Interviewer: The target is gliding motility lipoprotein GldH from Porphyromonas sp.

Target sequence: MTFLSACQFLGSSATSWTMIEVDAQTFAQGKKISELILVEQGHRSYKIDLLVLHNNDTEQMSAKLDLAVESIQGKEIYHTTVPIVFAEKPGLWQKFGLVSHEVNVRLANPIYIDNPGLYRFSFAQSKAKGIQGITLIGFKLQE

Starting nanobody sequence: QVQLQESGGGLVQAGGSLRLSCAASGNTSGINIRGWYRQAPGKEREFVAAITRDGRTAYADSVKGRFTISRDNAKNTVYLQMNSLKPEDTAVYYCASSFNDYWGQGTQVTVSS

Designer: Every structure and every verdict on binding here comes from a computed prediction, not a measurement.

Interviewer: With residues numbered sequentially along each chain, what does R56G+S98N do to the nanobody?

Designer: It is expected to reduce affinity sharply. In the starting binder, Arg56 in CDR2 forms a salt bridge with target Glu40, and Ser98 in CDR3 rests against target Leu36. The variant cannot be placed reliably. Glycine cannot supply that charge pairing, a plausible cost, though either change could be responsible.

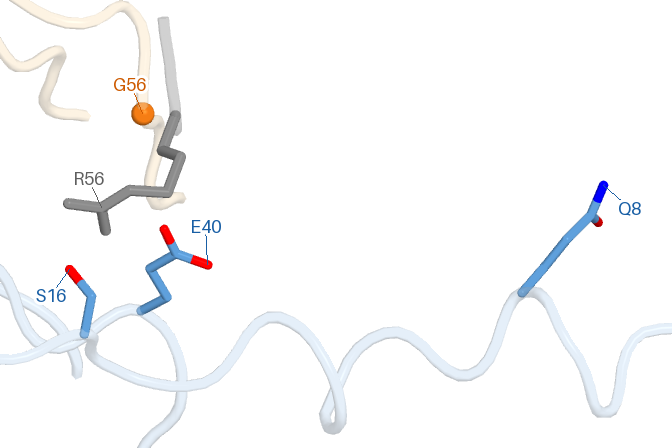
R56G with target Gln8, Ser16 and Glu40; close-ups show old side chains in gray, new ones in orange and target residues in blue. Throughout, dashed lines are the polar contacts of just the one model drawn; the text goes by what most predictions agree on, which may be fewer bonds.

Interviewer: What about R56Q+A58M?

Designer: That scores far below the starting design, with no dependable binding geometry. Glutamine is polar but lacks arginine's positive charge. Binder Ala58, also in CDR2, sits against target Leu38 and Glu40, where methionine may be too long to fit.

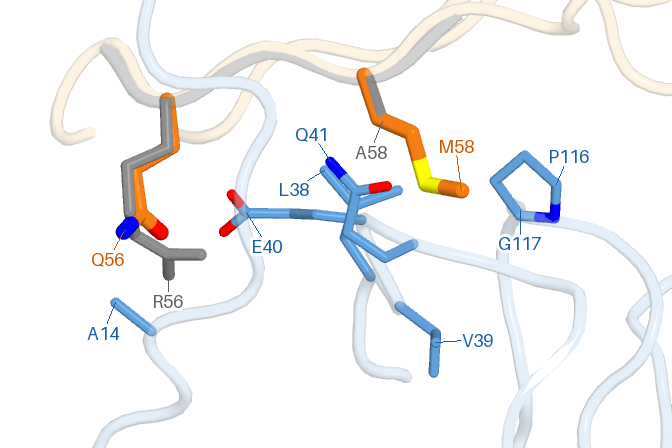
R56Q+A58M superimposed on the earlier design's pose, with target Leu38, Val39 and Glu40.

Interviewer: How does G55L+N100H fare?

Designer: By the model, it is much less likely to bind than the start. Binder Gly55 in CDR2 has no consistent target contact, and Asn100 in CDR3 only grazes target Arg120. The variant's placement is uncertain, so contacts explain little. Glycine might allow a loop shape that leucine resists.

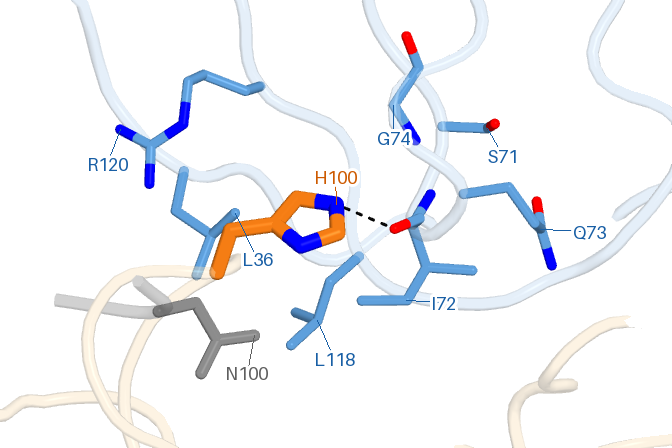
N100H with target residues including Leu36, Ile72 and Arg120.

Interviewer: And I31T+R56S?

Designer: The pair is predicted to destabilize the complex greatly, leaving no trustworthy pose. Binder Ile31 in CDR1 has no regular partner on the target, whereas serine at 56 gives up the charge that pairs with target Glu40. That makes R56S the likelier cause, although this round does not isolate it.

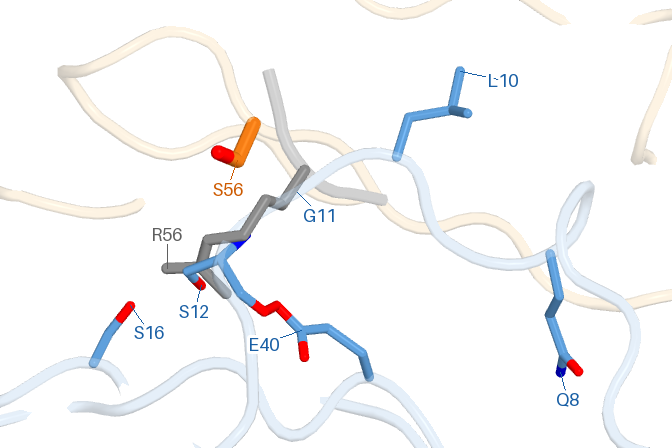
R56S with target residues including Gln8, Ser16 and Glu40.

Interviewer: What happens with T52F+G55P?

Designer: It scores far below the start. Binder Thr52 in CDR2 lies against target Leu38, and the variant has no reliable position on the target. A phenylalanine ring could crowd that contact, while proline at 55 could restrict the loop's backbone.

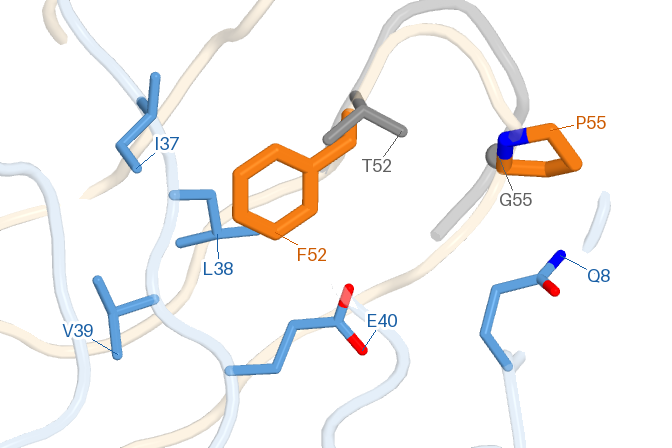
T52F+G55P overlaid on the earlier design's pose, with target Ile37, Leu38, Val39 and Glu40.

Interviewer: What is the prediction for T52N+S98D?

Designer: These changes are expected to reduce affinity substantially. Both original binder residues touch target leucines: Thr52 meets Leu38, and Ser98 meets Leu36. The new contacts are unresolved, but an amide and a negative charge may be poor partners for those nonpolar side chains.

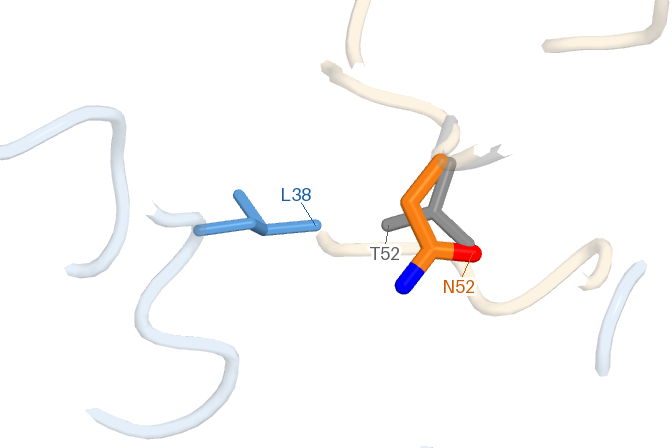
T52N superimposed on the earlier design's pose, with target Leu38.

Interviewer: How about T57V+A58V?

Designer: That variant is far less likely to bind, by the model, and has no convincing pose. Binder Thr57 in CDR2 only brushes target Glu40, while Ala58 nestles against target Leu38 and Glu40. Valine's branched side chain may need more room than position 58 offers.

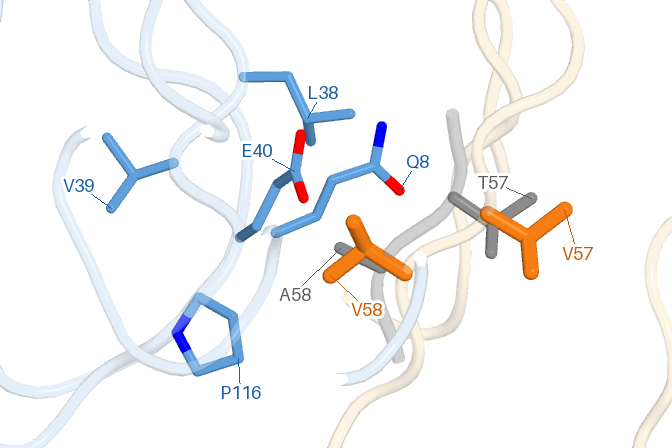
T57V+A58V with target residues including Leu38, Glu40 and Pro116.

Interviewer: Where does T57Y+N100Y land?

Designer: It scores below the start, which remains the best design so far. Binder Tyr57 skims target Leu38 as well as Glu40, which threonine already brushed. Binder Tyr100 loses asparagine's faint contact with target Arg120. The rings seem to add bulk without useful packing, though such marginal contacts do not settle the cause.

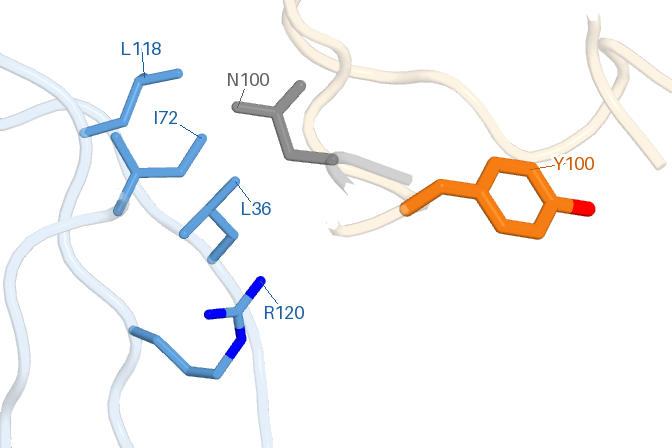
N100Y with target Leu36, Ile72, Leu118 and Arg120.

Interviewer: What does A50W+S98A do?

Designer: It is predicted to destabilize the complex severely. Binder Ala50 in CDR2 sits against target Leu38, so tryptophan may overfill a close fit. Alanine at 98 removes the binder's hydroxyl beside target Leu36. Without a reliable structure for the variant, neither effect is established.

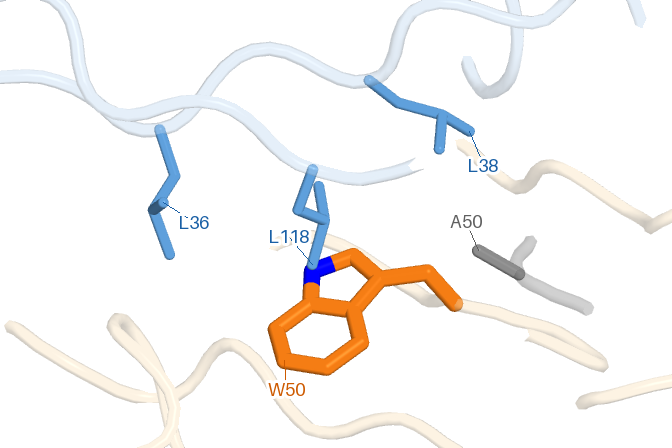
A50W with target Leu36, Leu38 and Leu118.

Interviewer: And A50I+S98V, at the same positions?

Designer: This also scores far below the start, with its placement unresolved. Isoleucine and valine are chemically reasonable partners for target Leu38 and Leu36, but both are branched and larger than the residues they replace. Fit may matter more here than added hydrophobicity.

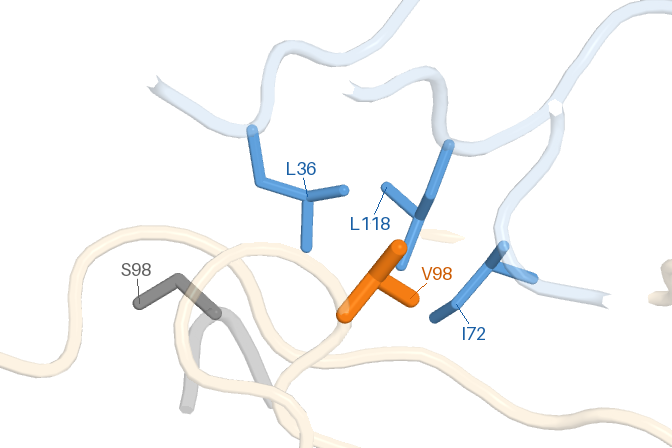
S98V overlaid on the earlier design's pose, with target Leu36, Ile72 and Leu118.

Interviewer: What comes of T52I+R56I?

Designer: The pair is expected to reduce affinity greatly, and no dependable pose emerges. Isoleucine at 52 enlarges the side chain facing target Leu38, and at 56 it cannot form a salt bridge with target Glu40. Crowding, lost charge or both could account for the result.

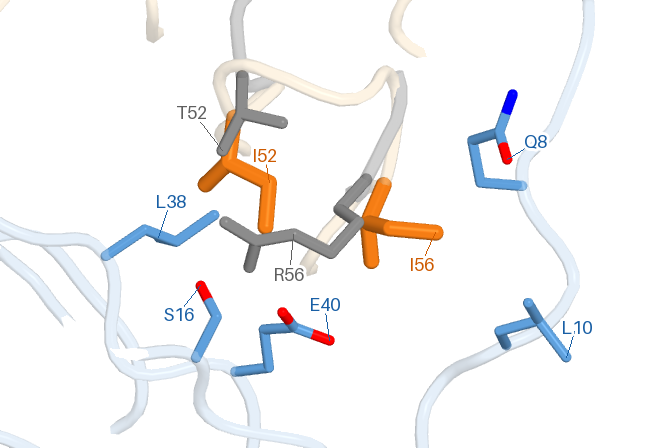
T52I+R56I superimposed on the earlier design's pose, with target residues including Leu38 and Glu40.

Interviewer: How does A96I+S97V fare?

Designer: It is expected to enhance affinity over the start, and becomes the best design so far. In the binder's CDR3, Ala96 only grazes target Ile72, whereas Ile96 presses against both Ile72 and Leu118. Binder Val97 has no consistent contact, losing serine's light touch on target Leu36. Better filling of a hydrophobic patch by Ile96 is a plausible explanation, but the changes are not separated, and both carry forward.

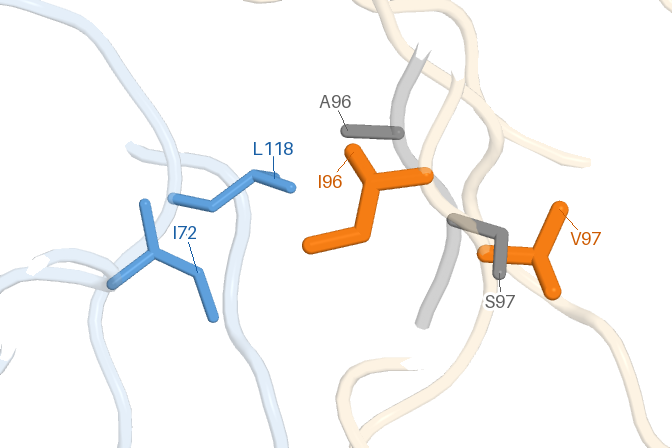
A96I+S97V with target Ile72 and Leu118.

Interviewer: On that background, what does N32D+I96D do?

Designer: It is predicted to destabilize the complex markedly compared with the best design so far. Binder Asp96 loses isoleucine's contacts with target Ile72 and Leu118, probably because a charge suits that patch poorly. In CDR1, Asp32 loses asparagine's slight contact with target Glu35, which might repel it.

The binder also shifts. Its Phe99 now meets target Ile72 and Leu118, but its Ile33 leaves target Ile37, and its framework Tyr37 loses both its packing against target Leu118 and its hydrogen bond to that residue's backbone. Neither change is kept.

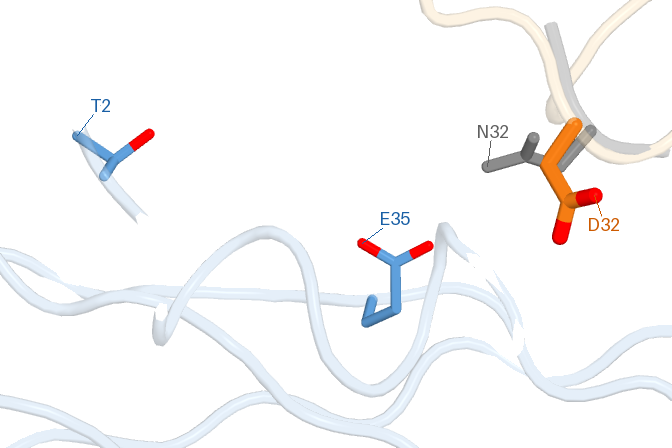
N32D with target Thr2 and Glu35.

Interviewer: What about R56H+A58Y?

Designer: By the model, it is far less likely to bind than the best design so far, and its geometry is uncertain. Histidine is shorter than arginine and mostly uncharged at neutral pH, so it probably pairs poorly with target Glu40. Tyrosine at 58 may crowd target Leu38 and Glu40, as methionine and valine might.

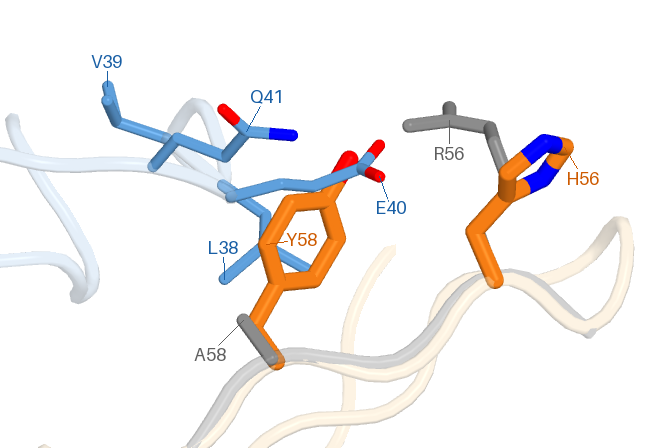
R56H+A58Y overlaid on the earlier design's pose, with target Leu38, Val39, Glu40 and Gln41.

Interviewer: And T57I+F99V?

Designer: It scores above the best design so far, and both changes are kept. Binder Ile57 only brushes target Glu40, as threonine does, and neither phenylalanine nor valine at CDR3 position 99 holds a consistent target contact. The contacts do not explain the gain; an effect on loop shape is only a possibility.

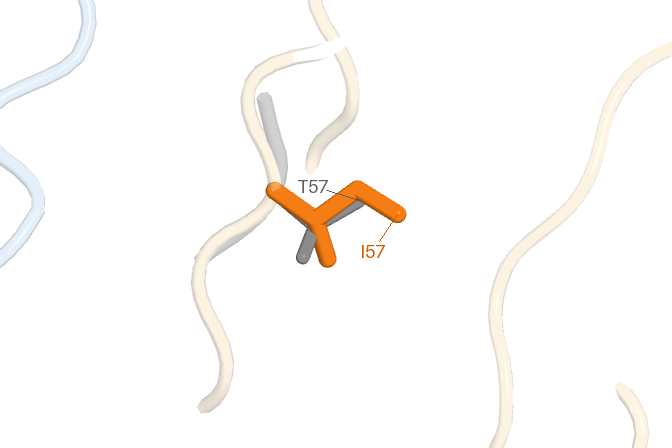
T57I, with no target residue near enough to be drawn.

Interviewer: Which design comes out best overall?

Designer: The one carrying T57I+A96I+S97V+F99V. It scores far above the start, and its interface is predicted with confidence.

Its sequence is: QVQLQESGGGLVQAGGSLRLSCAASGNTSGINIRGWYRQAPGKEREFVAAITRDGRIAYADSVKGRFTISRDNAKNTVYLQMNSLKPEDTAVYYCIVSVNDYWGQGTQVTVSS

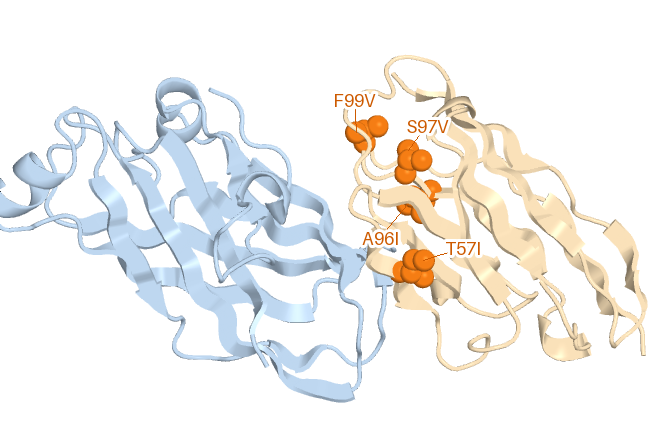
The whole final complex, with the target in pale blue, the binder in pale orange and side chains that differ from the start as orange spheres.

Interviewer: What does this target want from a binder?

Designer: The predictions favor hydrophobic cover for target Ile72 and Leu118. Binder Ile96 and Tyr37 reach both, Trp103 meets Ile72, and Ile33 spans target Ile37, Leu38 and Leu118. Binder Phe47 covers target Pro116 and Gly117, plus Leu38 in the final design.

Around target Leu36 and Leu38, they favor keeping compact side chains: binder Ala50, Thr52 and Ala58 against Leu38, and Ser98 against Leu36.

They also favor matched polar partners. Binder Arg56 forms a salt bridge with target Glu40, and in the final design binder Asp101 forms another with target Arg120. Hydrogen bonds join binder Tyr37 to the backbone of target Leu118, binder Asp61 to target His43, and the backbone of binder Arg45 to target Gln73.

Because every round pairs two changes, advice on single positions is an inference. With that limit, the predictions favor a binder that retains Arg56, Ser98 and Gly55, avoids extra bulk at 50, 52 and 58, and carries a hydrophobic side chain rather than a negative charge at 96.